# Changing a nanobody step by step against a DUF1499 protein

The target was a DUF1499 domain-containing protein from Gemmatimonadota, possibly a single domain of it.

Target sequence: MVARGFWEALTQNSAQTQENAEDPRLRGRTYVVPFARVWDEIVSMIESHQRWRLIRADEATGLIHAEATARVFRFVDDLRVKVKLDSNALTRVDMWSASRARRGDLGSNARRIARFCRELDRRLGIQS

Starting nanobody (VHH): QVQLVESGGGLVQPGGSLRLSCVASGFTVSSYNMNWFRQAPGKEREFVAGVIRYSDNTYYADSVKGRFTVSRDDAKNTVYLQMNSLKPEDTGVYYCKRWDNVKGEALWGQGTQVTVSS

A model of the two together, with the target as the first chain:
Amino acid sequence: MVARGFWEALTQNSAQTQENAEDPRLRGRTYVVPFARVWDEIVSMIESHQRWRLIRADEATGLIHAEATARVFRFVDDLRVKVKLDSNALTRVDMWSASRARRGDLGSNARRIARFCRELDRRLGIQS
Amino acid sequence: QVQLVESGGGLVQPGGSLRLSCVASGFTVSSYNMNWFRQAPGKEREFVAGVIRYSDNTYYADSVKGRFTVSRDDAKNTVYLQMNSLKPEDTGVYYCKRWDNVKGEALWGQGTQVTVSS
């Protein structure tokens, strides 16, 4: 029998954040920065990315959807971002990134989230 | 009723400069994220530069960083793109874009042609 890890690698094609994730790259971000500033920076980051296309950004729900289009025009990955105020009125950012390909992502979605979060920190002037 | 009108394009030699203007009607430019995009023949539109609403925060594509400057003149309700050290690769139609965070919609201008050739 093929090991369970083989089938998971063939089907595991996404990563998402949560605050207490074991993987530190997947913990998302919580900012002492107003919602509108964080929202505007995220939209700007997506629009300025050469291979991403903003599909939808709904400020009222805090939900954003973008596509990352590879040079091969059939390969599209999804990025979804949620921006909200948490119970302490801080701005929480969570993300989900998924490959549309039917095989495993080899960690690429987690790396995309990590790079996105680092760039967001930089745009908001947060030192790391 | 709402409208964006780009102007200032033209033919220029490599190394030259152009200043594009985007005049807005029917809304206040400082209330929206305003962006410049460009499109070469046979290619998709690509981001060039932007300025974030209610701020002086600007962002640039890597390919134009250091050569182009975006700015906003609230009194004239106009967004500018100063393009210096122009290269043939900068050739295309340049579009002004308004992003409406409340509606989640983009408004595009008609575009202005920039041609950089010897």

The site lay along a target helix bearing Asp40, Glu41 and Glu47. It extended to the strand from Leu54 to Ala57, Glu59 in a loop, and Arg123 on another helix. Numbering is sequential along each chain, without an antibody scheme.

All structures and binding changes here were computed by a model, not measured. Each step was compared with the working design, the best nanobody up to that point.

## Step 1: Asn33Asp and Asn35His

In the binder's CDR1, Asn33 grazed target Asp40 and Asn35 hydrogen-bonded to target Glu47. Against the starting design, the pair was predicted to bind worse, with no reliable pose. Aspartate might repel Asp40, or histidine might fit poorly beside Glu47; the effects were not separated.

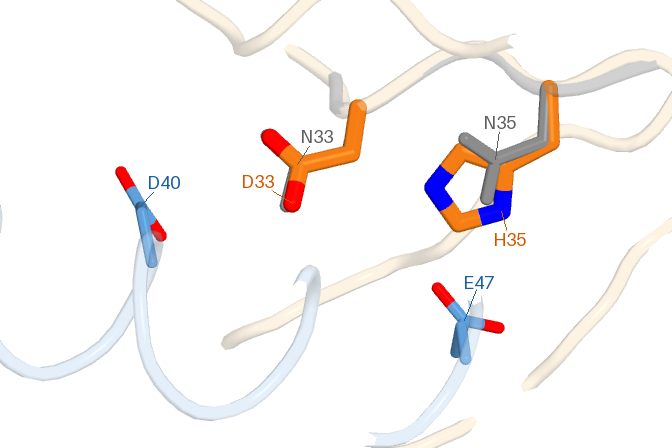
Asn33Asp and Asn35His, overlaid on the earlier pose near Asp40 and Glu47, with old side chains gray, new ones orange and target residues blue. In every panel, a dashed line is a polar contact in that particular model; a bond that most other predictions lack is treated as absent in the text.

## Step 2: Asn101Ser

Binder Asn101, in CDR3, lay against target Trp39 and hydrogen-bonded to it and Asp40. Scoring the serine suggested poorer binding, and its placement was uncertain. The shorter side chain may not reach both partners.

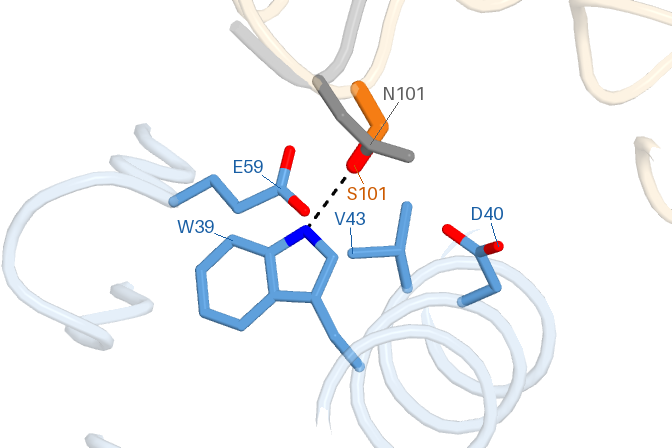
Asn101Ser near target Trp39, Asp40, Val43 and Glu59.

## Step 3: Gly104Lys

Gly104, in CDR3, only brushed target Ala57. Lysine there was a predicted affinity-reducing change. No dependable pose emerged, but the loop may need glycine's small size or backbone freedom.

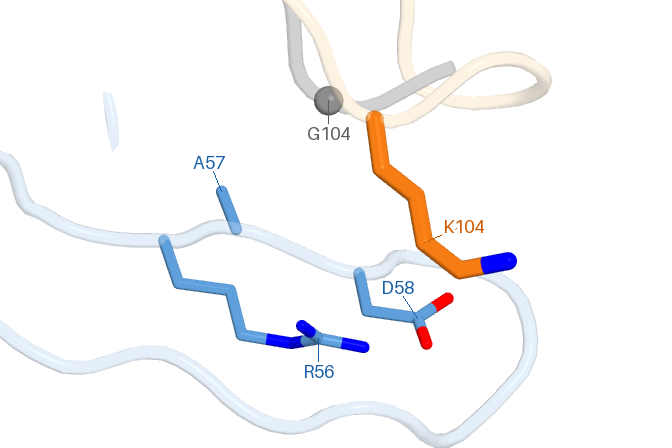
Gly104Lys near target Arg56, Ala57 and Asp58.

## Step 4: Arg53Asp

Arg53, in CDR2, rested against target Asp40 and formed salt bridges with it and Glu59. With aspartate, predicted binding went down and the pose was uncertain. Reversing the charge probably turned attraction into repulsion.

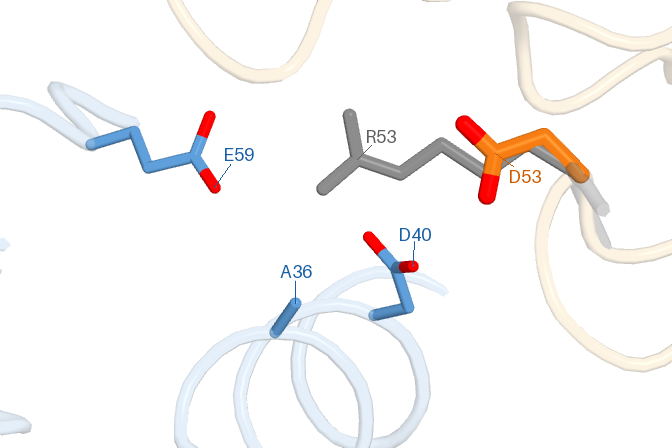
Arg53Asp, overlaid on the earlier pose near target Ala36, Asp40 and Glu59.

## Step 5: Asn33Arg and Arg53Glu

Binder Asn33 sat at the edge of target Asp40, while Arg53 bridged Asp40 and Glu59. This variant was computed to be worse and could not be placed reliably. A positive charge at 33 apparently did not replace the one at 53, though neither change was tested alone.

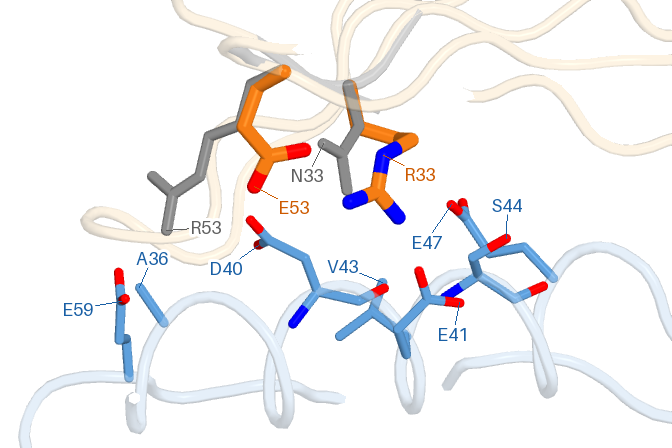
Asn33Arg and Arg53Glu, overlaid on the earlier pose near target Asp40, Glu47 and Glu59.

## Step 6: Tyr54Ile

Tyr54, in CDR2, had no lasting contact with the target. Scoring isoleucine suggested much better binding, and it joined the working design.

Ile54 nestled against target Ala36. Elsewhere, binder Asn33 gained a hydrogen bond to the backbone of target Asp40, and binder Trp99 met target Arg56. A compact, branched side chain probably suited the helix surface better than a large ring and let the neighbouring loops settle.

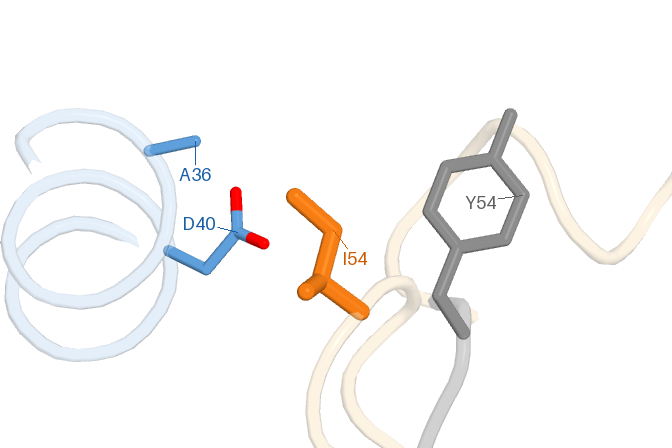
Tyr54Ile near target Ala36 and Asp40.

## Step 7: Tyr59Asp

Tyr59, in CDR2, hydrogen-bonded to target Glu41 and lay against Glu41 and Arg123. Aspartate was predicted to reduce affinity sharply. It did form a hydrogen bond to target Ser44 and a salt bridge with Arg123, but these apparently could not repay the loss of the ring and its bond to Glu41.

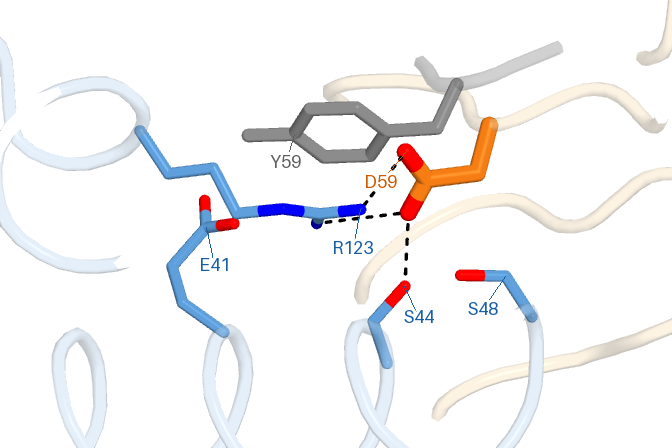
Tyr59Asp near target Glu41, Ser44, Ser48 and Arg123.

## Step 8: Asn101Ser and Val102Leu

In CDR3, Asn101 now only skimmed target Trp39, Ala57 and Glu59, and Val102 had no stable partner. With both changed, modelled binding fell.

Ser101 contacted target Trp39 and Glu59, hydrogen-bonding to the first and pairing backbones with the second. Leu102 also reached Glu59. These added contacts do not explain the decline.

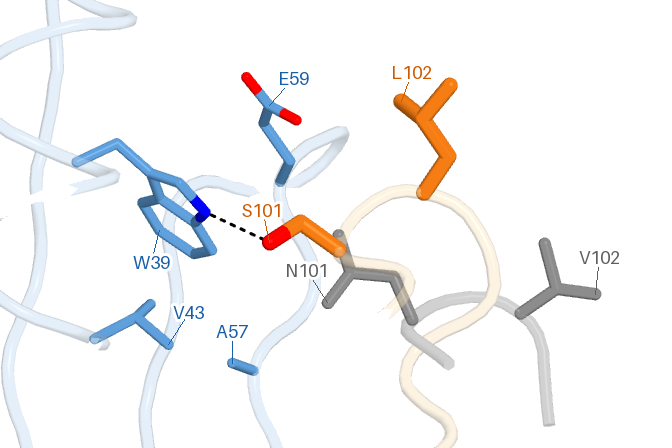
Asn101Ser and Val102Leu near target Trp39, Val43, Ala57 and Glu59.

## Step 9: Ser55Gly

Ser55, in CDR2, made slight contact with target Glu41. The glycine variant was computed to be better and became the working design.

Gly55 made no steady contact itself, but binder Ile52 reached Glu41 and the backbone of binder Ile54 hydrogen-bonded to target Asp40. Glycine's flexibility may have let the loop sit closer to the helix.

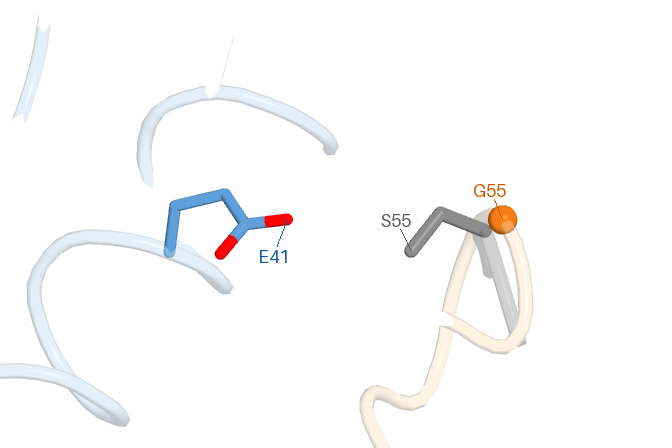
Ser55Gly near target Glu41.

## Step 10: Ile54Thr and Ala106Ser

Binder Ile54 lay against target Ala36 and Arg37 and bonded to Asp40 through its backbone. Ala106, in CDR3, had no regular target contact. Scoring the pair suggested better binding, so both were carried forward.

Thr54 kept isoleucine's contacts and added a hydrogen bond to Asp40, while Ser106 found no steady partner. Threonine offers a similar branched shape plus a hydroxyl, a plausible explanation, but neither change was isolated.

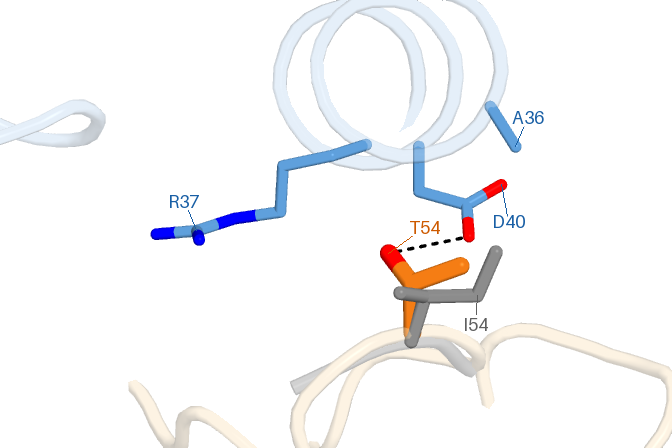
Ile54Thr near target Ala36, Arg37 and Asp40.

## Step 11: Asn35Tyr

Binder Asn35 hydrogen-bonded to target Glu47. Tyrosine lowered the predicted affinity. Its ring leaned on target Ser44 and Glu47, but the hydrogen bond was gone. Together with the earlier histidine variant, this suggested that a small polar group fits here better than a ring.

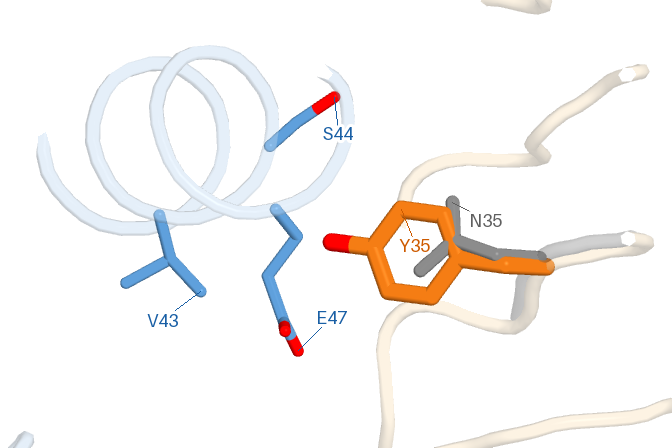
Asn35Tyr near target Val43, Ser44 and Glu47.

## Step 12: Ile52Leu and Thr54Gly

In CDR2, Ile52 rested on target Asp40, while Thr54 touched Ala36 and Arg37 and hydrogen-bonded to Asp40. With both replaced, predicted binding dropped.

Leu52 contacted Asp40 and Glu41, but Gly54 lost its hold on the target, and binder Asn57 lost its hydrogen bond to Glu41. Removing the side chain at 54 may have loosened the loop, though leucine could share the blame.

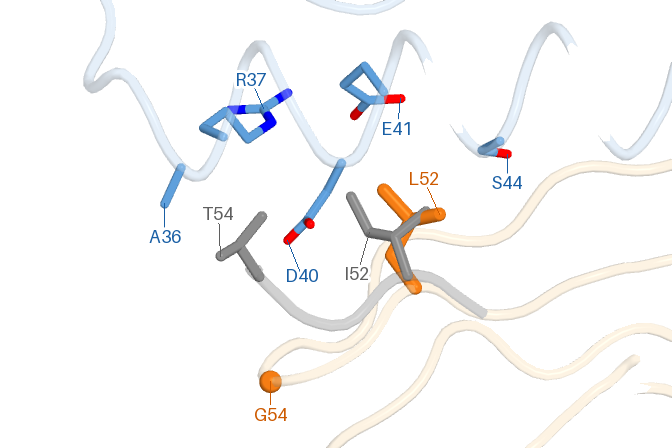
Ile52Leu and Thr54Gly near target Ala36, Arg37, Asp40 and Glu41.

## Step 13: Arg53Tyr

Binder Arg53 still formed salt bridges with target Asp40 and Glu59. Tyrosine was computed to be far worse, with no trustworthy pose. Since a neutral ring fared poorly as well as the acids, the positive charge itself probably mattered.

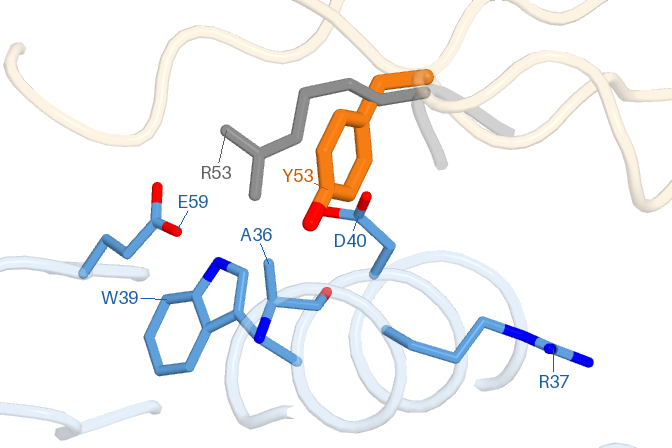
Arg53Tyr, overlaid on the earlier pose near target Trp39, Asp40 and Glu59.

## Step 14: Asn57Leu

Asn57, in CDR2, hydrogen-bonded to target Glu41. Scoring leucine suggested much poorer binding, and the complex was uncertain. Leucine is similar in size but has no polar group, so it likely left the carboxylate short of a partner.

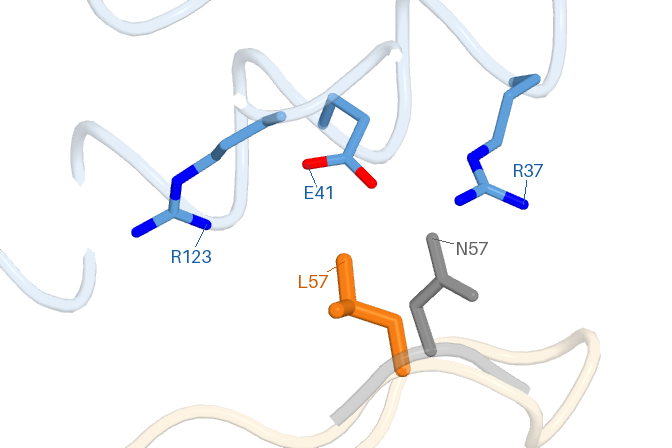
Asn57Leu near target Arg37, Glu41 and Arg123.

## Step 15: Lys97Arg

Lys97, in CDR3, formed a salt bridge with target Glu47. Arginine was predicted to reduce affinity greatly and gave no convincing pose. The charge was unchanged, so arginine's broader tip may not fit where lysine's amine did.

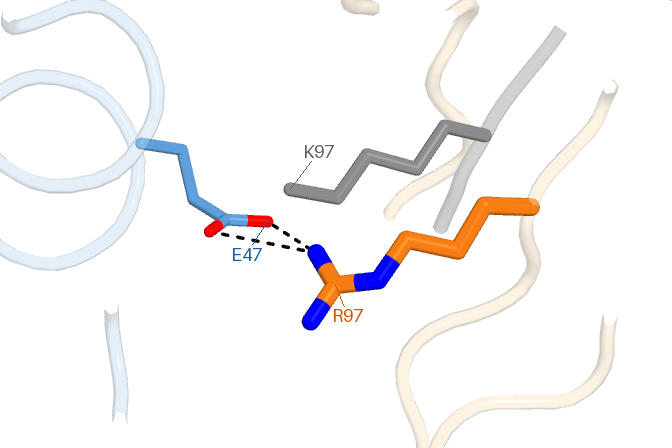
Lys97Arg near target Glu47.

## Step 16: Asn57Phe and Gly104Pro

Binder Asn57 bonded to target Glu41, and Gly104 now grazed target Ile55. With both changed, modelled binding fell steeply and the pose was unreliable. Either could be responsible: phenylalanine cannot supply asparagine's hydrogen bond, and proline restricts the backbone.

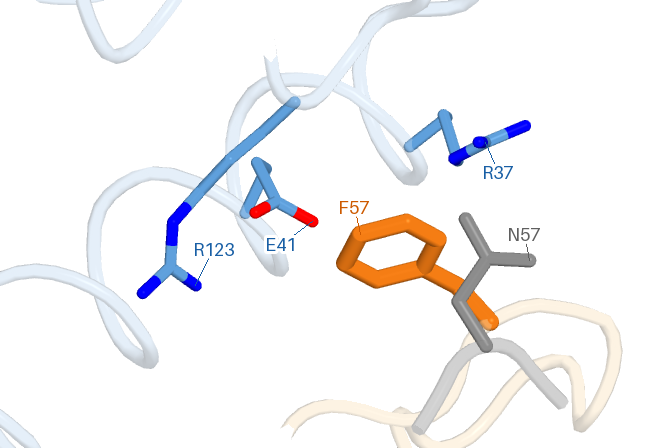
Asn57Phe near target Arg37, Glu41 and Arg123.

## Step 17: Ile52Gly and Tyr59Met

Binder Ile52 lay against target Asp40, while Tyr59 contacted Arg123 and hydrogen-bonded to Glu41. The pair was computed to be far worse.

Gly52 made no lasting contact. Met59 touched target Ser44, Met45 and Arg123 but lacked the bond to Glu41. Binder Arg53 lost its packing against Asp40, Thr54 left Ala36 and Arg37, and binder Lys65 came near the like-charged target Arg122. CDR2 appeared to have shifted, though neither change could be singled out.

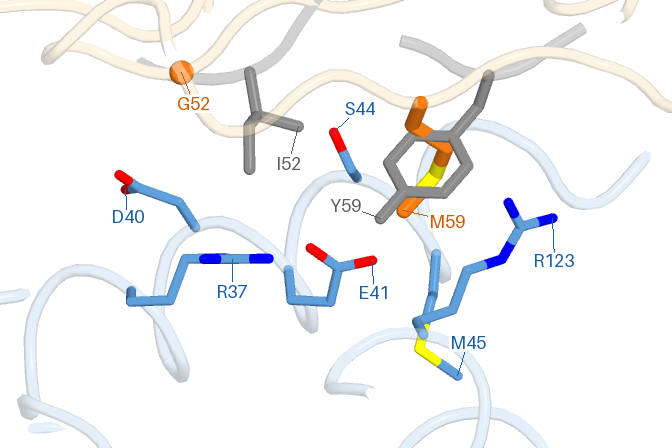
Ile52Gly and Tyr59Met near target Asp40, Glu41, Ser44, Met45 and Arg123.

## The final design

The best design came from step 10 and carried Tyr54Thr, Ser55Gly and Ala106Ser. It was predicted to bind far better than the start, with a confidently modelled interface.

Final sequence: QVQLVESGGGLVQPGGSLRLSCVASGFTVSSYNMNWFRQAPGKEREFVAGVIRTGDNTYYADSVKGRFTVSRDDAKNTVYLQMNSLKPEDTGVYYCKRWDNVKGESLWGQGTQVTVSS

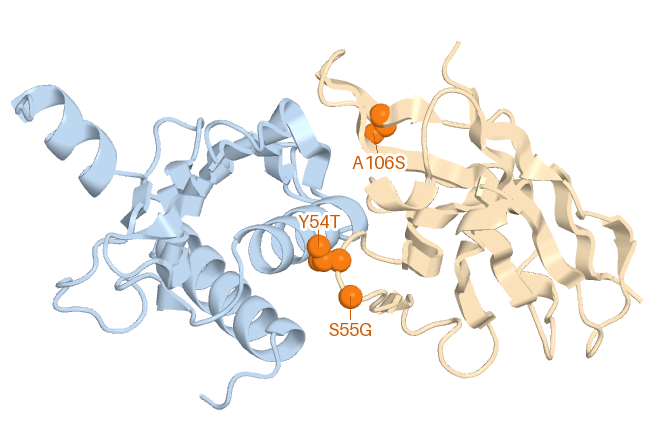
The final complex, with the target pale blue, the binder pale orange and side chains differing from the start as orange spheres.

## What this target wants from a binder

The predictions favor meeting the target's acidic residues with well-fitted positive charges and hydrogen-bond donors. Binder Arg53 served Asp40 and Glu59, Asn57 and Tyr59 served Glu41, and Asn35 and Lys97 served Glu47. Binder Asn33 bonded to the backbone of Asp40.

They also favor a CDR2 that lies close to the helix: isoleucine at 52, a compact branched residue at 54, and glycine at 55. Threonine at 54 could both touch target Ala36 and Arg37 and bond to Asp40.

Other contacts completed the modelled interface but were never varied. Binder Trp99 covered the target strand from Leu54 to Ala57, and framework Glu44, Arg45 and Phe47 met target Arg51, Gln50 and Ser48, respectively.

The predictions argue against acidic or aromatic replacements at binder position 53, hydrophobic residues at 57, rings at 35, arginine at 97, and giving up Tyr59, Asn101 or Gly104. Extra contacts or a conserved charge did not guarantee better predicted binding. The gains came where a residue was doing little or where its replacement preserved what it already did.